Target, the TFIIB cyclin-like domain-containing protein from Natrarchaeobaculum sulfurireducens: MMAEKRTIAELTGEHTLPIPAEKYLDRFTDILDVEDTVAGLARSYLEALAEARQGSSPSALAAGALWAAANTGDGETSQAAICEVSHRSDIQIRKIANTALEEHDA

Starting design, an 89-residue minibinder: PSLEDYEFSEEELKEIRKFIISEAEEEIEFIEEKLEEKGKDAKEVLEKVKEIVNNMDLEEELRKNFRRARYFPISIGEFGLKLLKKLIA

Predicted complex (target, then binder):
Amino acid sequence: MMAEKRTIAELTGEHTLPIPAEKYLDRFTDILDVEDTVAGLARSYLEALAEARQGSSPSALAAGALWAAANTGDGETSQAAICEVSHRSDIQIRKIANTALEEHDA
Amino acid sequence: PSLEDYEFSEEELKEIRKFIISEAEEEIEFIEEKLEEKGKDAKEVLEKVKEIVNNMDLEEELRKNFRRARYFPISIGEFGLKLLKKLIA
């Protein structure tokens, strides 16, 4: 049996880049040790962003959704911490979070 | 598992370079005003990112800097954003 060449998709179980925003959200919530209730809320904000067809990168959408959830859900996760793990500007994160809040509550 | 066991095709490396650049380009669009405050031009910063990413030994960088496969695709995008932060520091 010949050793098969491994691909990026095999490394992740994903076919292509960019990976889905949900995977970024999983990473951020894991690194920041986000409480499950806040993480669940972030997923609902992320769904609202998808329905709004927000054109930001998947990682930015995840970071914005997480900030919307942390801010709304009385979470302990700071905006600065989200900026650190996502490497996204506070400008982008706040803009996306505001969109998520508007779309989710509409 | 280590990335040292992977062989990256030319096509895969091309896709990775494009992804790294696109992640940085998006961030540049959001921070353009901050760049101007520092006396930096967004187009020039983007061209520097493209030059560095397209000329780096990407396969060597991937093998050295991405030790754990479970986070690999997520870490690729972060590479471009970290590079951008260094250029505008």

The site ran from the target's I8, L11 and L17, past Y24 and R27, to a polar patch around S57, H87, R88 and Q92. The binder met it with its N-terminal loop and helices 1 and 4. All structures and binding effects here were computed, not measured.

## Round 1

Under Y6F/E23Q, predicted affinity fell sharply from the starting baseline. Y6, in the binder's N-terminal loop, had packed on target R6 and L11, while E23 in helix 1 hydrogen-bonded to target S57 and formed a salt bridge with R88. The changes removed a hydroxyl and a charge, but without a reliable pose neither could be singled out.

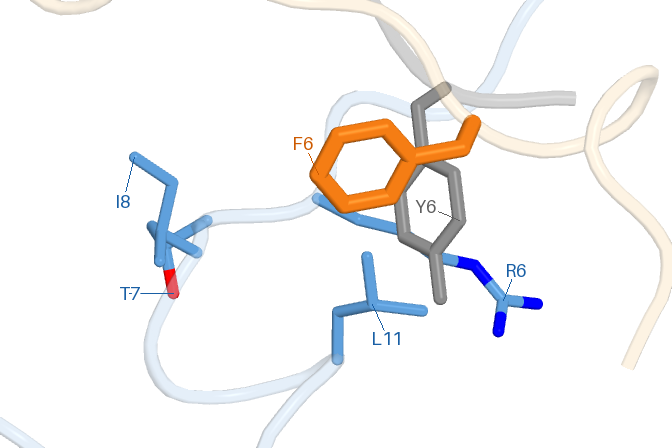
Y6F near target R6, I8 and L11, with the old side chain gray, the new one orange and target residues blue. Each close-up shows one of several predicted models, with close polar atoms joined by dashes; some don't hold up in repeat predictions, and the text doesn't count them.

## Round 2

In terms of predicted binding, E26T/I74W was a step backward. E26 in helix 1 had hydrogen-bonded to the target's S57 backbone and Q92; I74 in helix 4 lay against target I19, K23, Y24 and R27. The variant's placement was uncertain. Threonine may have been too short, or tryptophan too bulky.

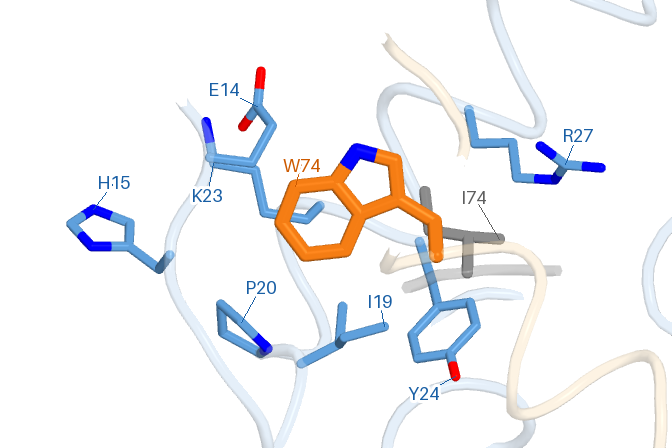
I74W beside target I19, K23, Y24 and R27.

## Round 3

Carrying F19V, the binder was predicted to bind worse than the baseline. The helix 1 phenylalanine had rested on target L17 and P18. No dependable pose emerged, but valine probably covered less of that nonpolar loop.

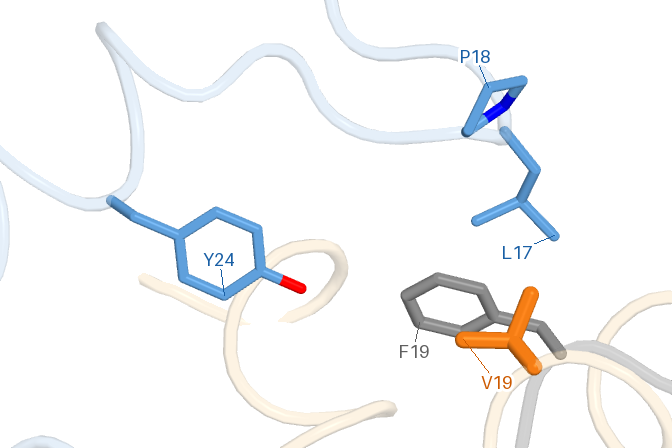
F19V beside target L17 and P18.

## Round 4

Under F30L, modelled affinity dropped steeply. F30 in helix 1 had packed against target Q92, and the variant could not be placed with confidence. A flat ring may suit that glutamine better than a branched side chain does.

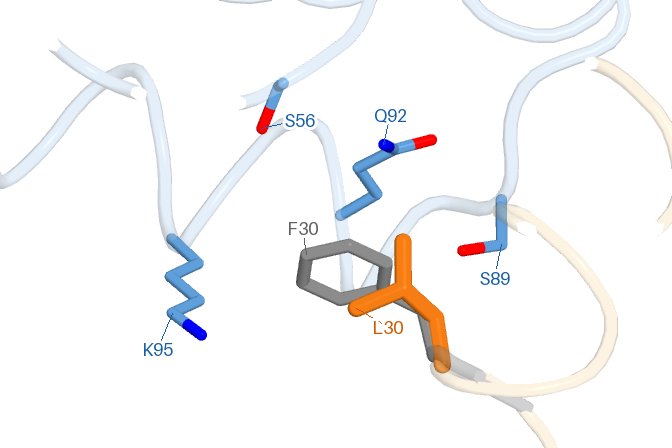
F30L near target Q92 and K95.

## Round 5

For predicted binding, R68Y/E78F was a large improvement, and it became the baseline. Binder loop position 68 made no steady target contact before or after. In helix 4, E78 had formed a salt bridge with target R27 and touched H87; F78 instead packed on Y24, F28, S86 and H87. Burying a ring among these aromatics plausibly outweighed losing the salt bridge and binder Y71's hydrogen bond to target D30, though the two changes were not tested separately.

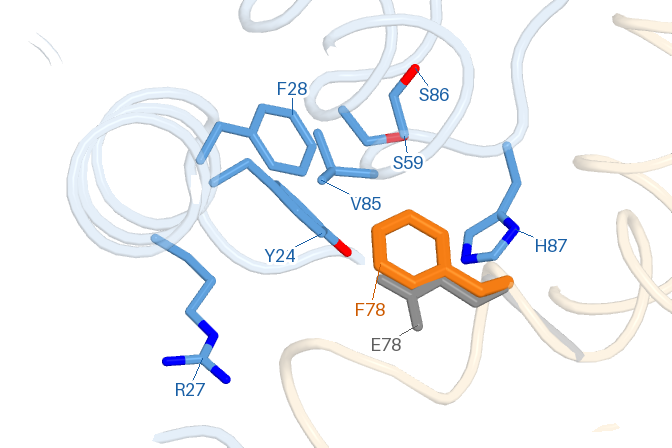
E78F among target Y24, R27, F28, S86 and H87.

## Round 6

With E7D/F19M, the binder was expected to bind far worse than the new baseline. Loop residue E7 had touched target K5, and F19 had covered target L17 and P18. The pose was unreliable. As with valine, losing the ring at 19 may have hurt, but the shorter acid at 7 could also have contributed.

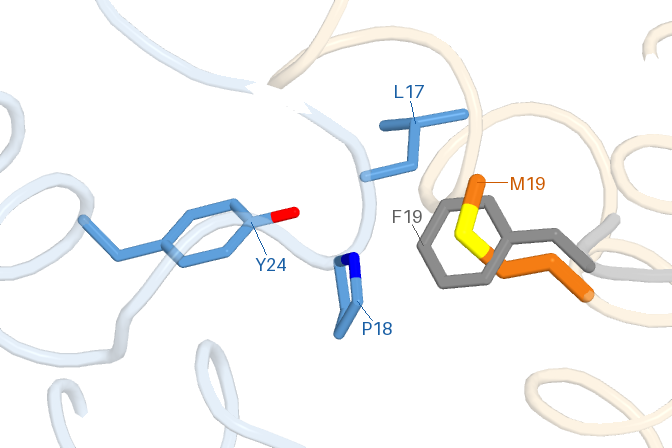
F19M beside target L17 and P18.

## Round 7

Under M56P, computed affinity declined. Neither methionine nor proline at this binder loop position touched the target steadily, although binder E27 lost a hydrogen bond to target S89. Proline may have acted indirectly by constraining the backbone.

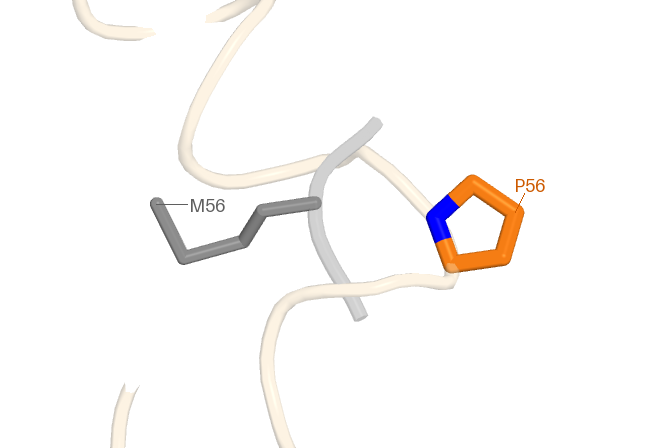
M56P with the old binder laid onto the new pose and no target residue near enough to draw.

## Round 8

In predicted binding, E26F was a large step backward. The baseline's E26 packed on target S56 and S57, hydrogen-bonded to the S57 backbone and Q92, and formed a salt bridge with R88. No trustworthy pose was found, and a phenyl ring could supply none of those polar bonds.

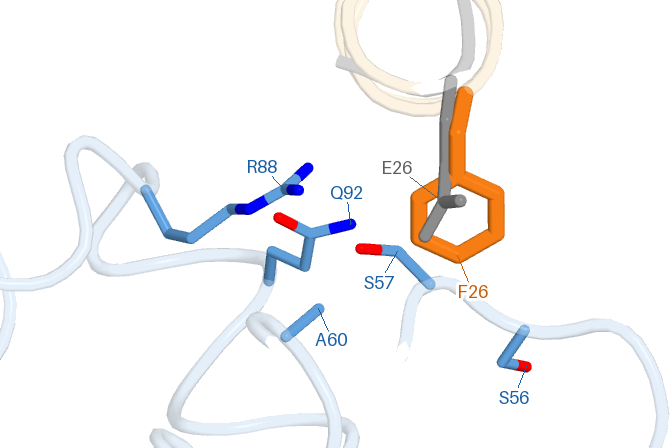
E26F among target S56, S57, R88 and Q92.

## Round 9

Carrying E23Q/K85L, the binder was predicted to bind much more weakly, with no settled pose. K85 in helix 4 had only grazed target H87, whereas E23 engaged target S57 and R88. Since round 1 also included E23Q, the lost charge was the likelier cause, though unproven.

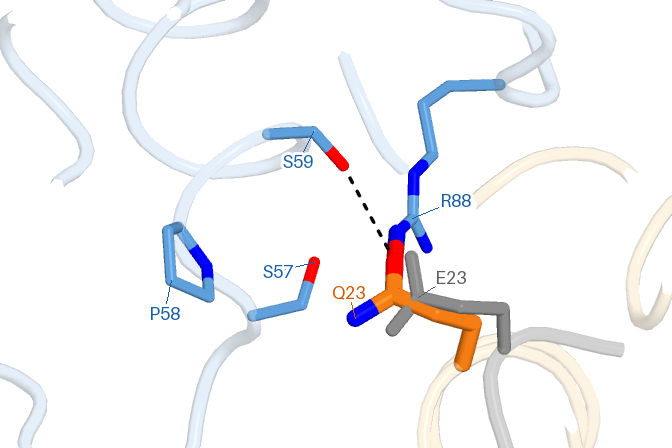
E23Q near target S57 and R88.

## Round 10

Under I74E, predicted affinity fell sharply. The glutamate still packed on target I19, K23, Y24 and R27, adding a salt bridge to R27 and a backbone hydrogen bond to Y24. Elsewhere, some contacts formed, while binder E26 lost its salt bridge to target R88 and binder I76 left target L17. The contacts alone did not explain the drop; partly burying a charge beside I19 and Y24 may have cost more than the new bonds returned.

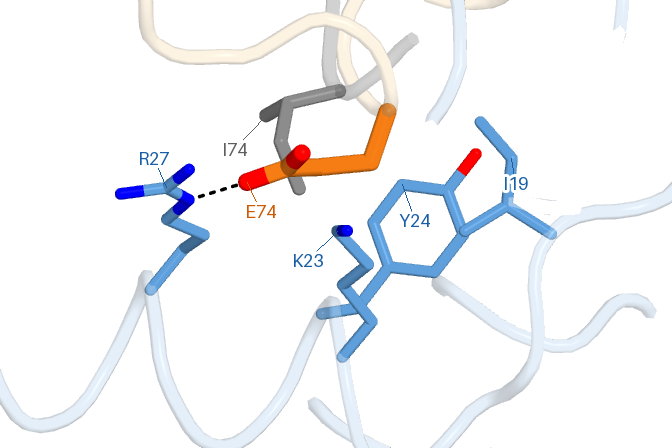
I74E among target I19, K23, Y24 and R27.

## Round 11

For modelled binding, E26R/K85R was a major setback, and the pose was uncertain. K85R kept the charge at a marginal contact with target H87. E26R reversed the charge facing target R88, making repulsion a plausible explanation.

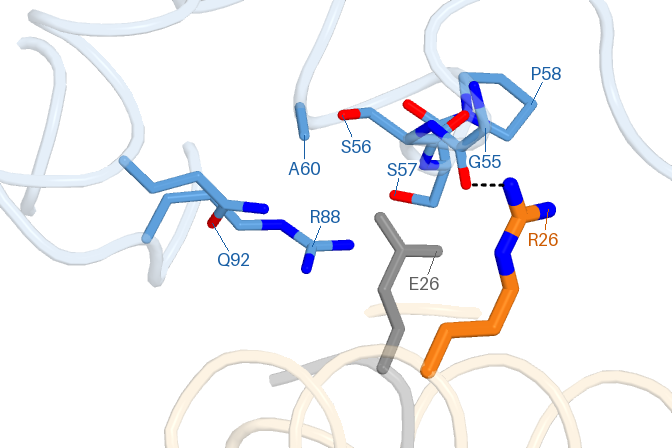
E26R near target S57, R88 and Q92.

## Round 12

Bearing E12W/L81D, the binder was expected to bind far worse. E12 in helix 1 had packed on target I8 and hydrogen-bonded to its backbone; L81 in helix 4 lay against target H87 and R88. With no reliable pose, either the lost hydrogen bond or the lost nonpolar packing could have been responsible.

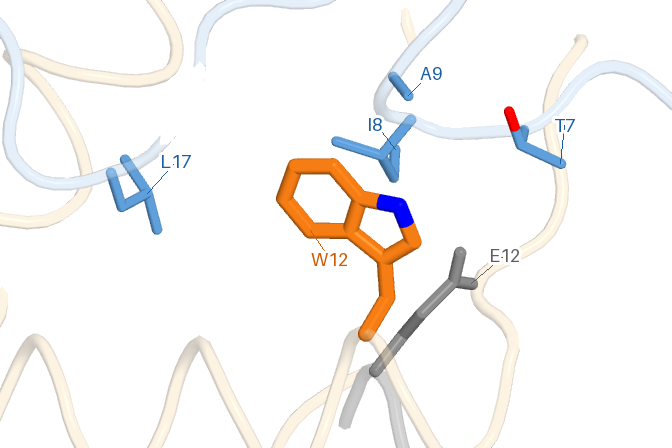
E12W near target T7, I8 and L17.

## Round 13

Under F78D, computed affinity dropped steeply. Aspartate kept contact with target H87 but lost Y24, F28 and S86. Binder E26 and E27 also lost contacts with target R88, and binder I74 with target I19. This single change supported the inference that the ring at 78 drove the gain in round 5.

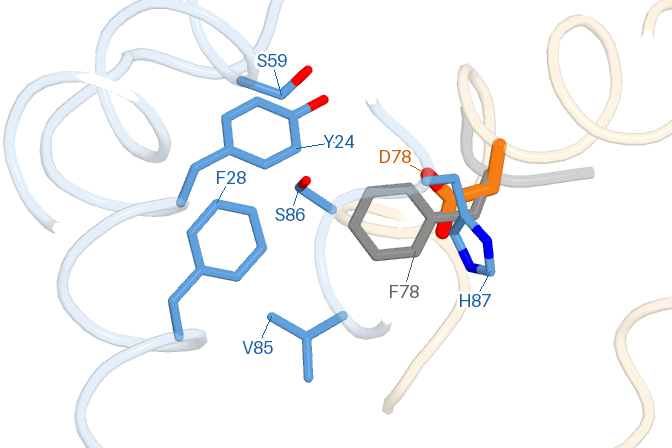
F78D near target Y24, F28, S86 and H87.

## Round 14

In terms of predicted binding, F8L/I74V was a large step backward. At binder loop position 8, leucine still packed on target I8, while V74 kept target I19, Y24 and R27 but lost K23. So small a shift in contacts hardly explained the loss, although both smaller side chains may have packed less fully.

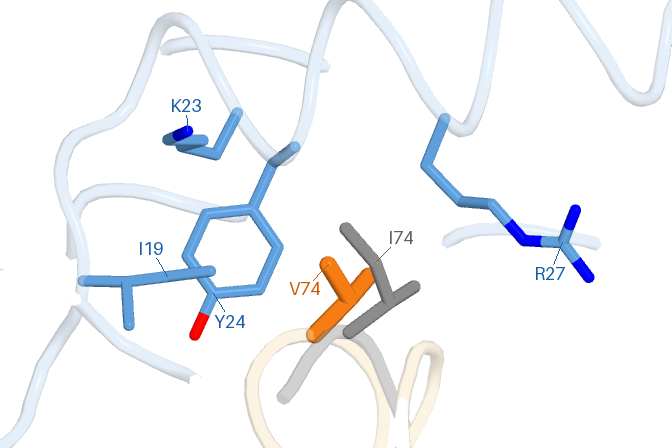
I74V among target I19, K23, Y24 and R27.

## Round 15

Carrying E23L/K85S, the binder was predicted to bind far worse and had no dependable pose. Leucine could not reproduce E23's bonds to target S57 and R88, and serine shortened a residue that only brushed target H87. The result again pointed to E23, though it was never changed alone.

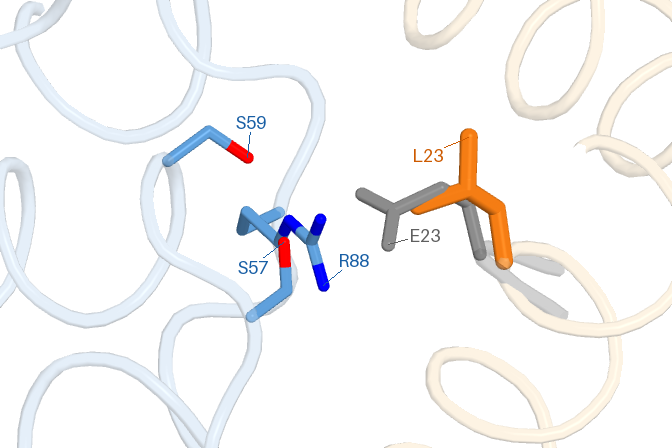
E23L near target S57, S59 and R88, with the variant laid onto the earlier design's pose.

## Round 16

Under L3F, predicted affinity rose, and the variant became the baseline. L3 in the N-terminal loop had scarcely reached target L11; F3 packed on both I8 and L11. Binder Y6 gained packing on target T7 and I8 and a hydrogen bond to the I8 backbone, while binder P73 lost touch with target L11. The larger ring seemed to seat the loop on this nonpolar patch.

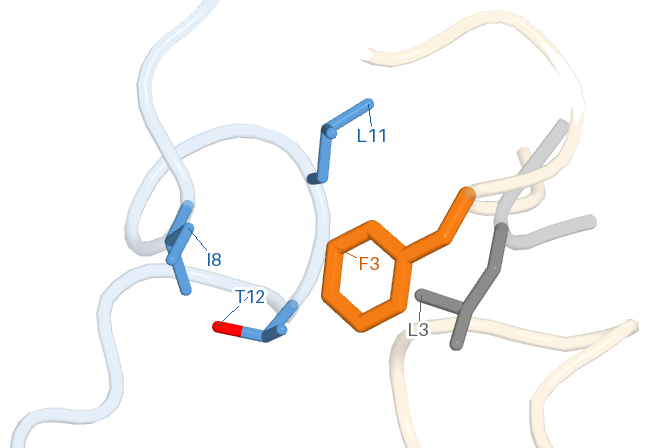
L3F beside target I8, L11 and T12.

## Round 17

For computed binding, Y6W/L81I was a large setback. Binder Y6 had packed on target K5, T7, I8 and L11 and hydrogen-bonded to the backbone of R6 and I8; binder L81 rested on target H87 and R88. The variant could not be placed reliably. Tryptophan may have disrupted the tyrosine's close fit, or isoleucine's branching may have suited helix 4 poorly.

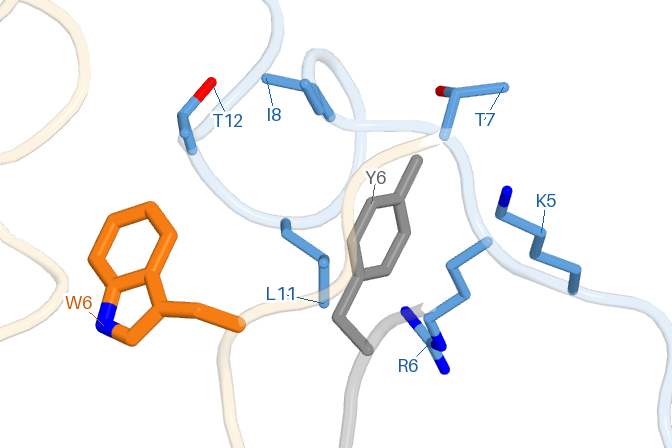
Y6W near target K5, R6, I8 and L11, with the variant laid onto the earlier design's pose.

## Round 18

With F3A, the binder was predicted to bind far worse than the baseline. Alanine made no steady target contact, and binder Y6 lost its hold on target I8. New backbone hydrogen bonds from binder D5 and E7 to target R6 evidently did not compensate. The order of phenylalanine, leucine, then alanine suggested that nonpolar bulk mattered here.

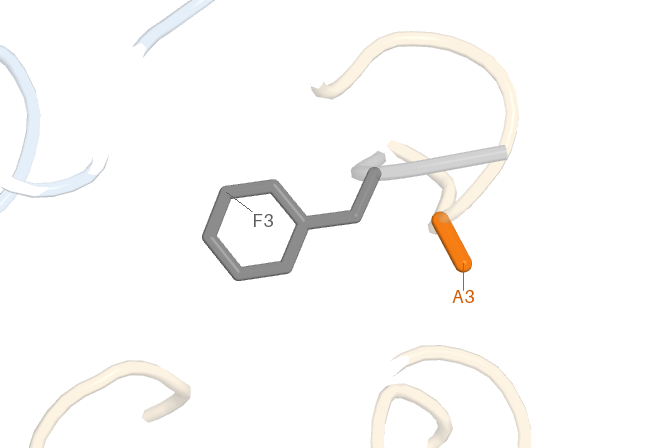
F3A with the old binder laid onto the new pose and no target residue near enough to draw.

## The best design and what the target wants

The best design carried L3F/R68Y/E78F, with a confidently modelled interface and far better predicted binding than the start: PSFEDYEFSEEELKEIRKFIISEAEEEIEFIEEKLEEKGKDAKEVLEKVKEIVNNMDLEEELRKNFRYARYFPISIGFFGLKLLKKLIA

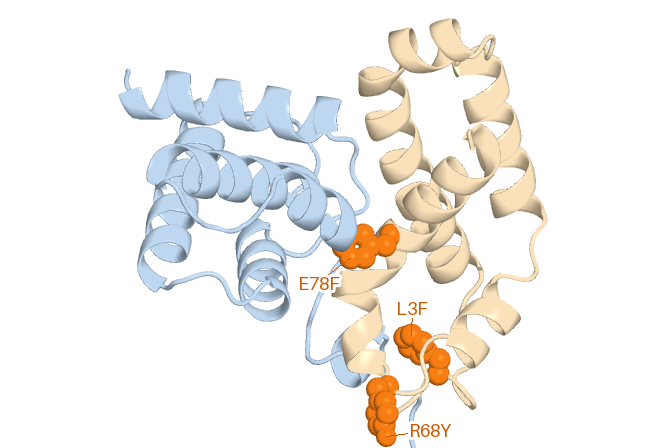
The final complex, with the target pale blue, the binder pale orange and side chains that differ from the start as orange spheres.

The predictions favor phenylalanines at binder position 78, against target Y24, F28 and H87; at 3, on I8 and L11; at 19, on L17 and P18; and at 30, on Q92 and K95. They favor isoleucine at binder 74, beside target I19 and Y24, and glutamate at 26, facing target S57, R88 and Q92. Binder E23, Y6, F8, E12 and L81 also appear worth keeping, though that evidence came only from paired changes.

The predictions argue against shrinking the aromatic anchors, removing the acids facing target R88, or placing proline at binder 56. They also disfavor acids at binder 74 and 78, where nonpolar packing fared better than a salt bridge to target R27.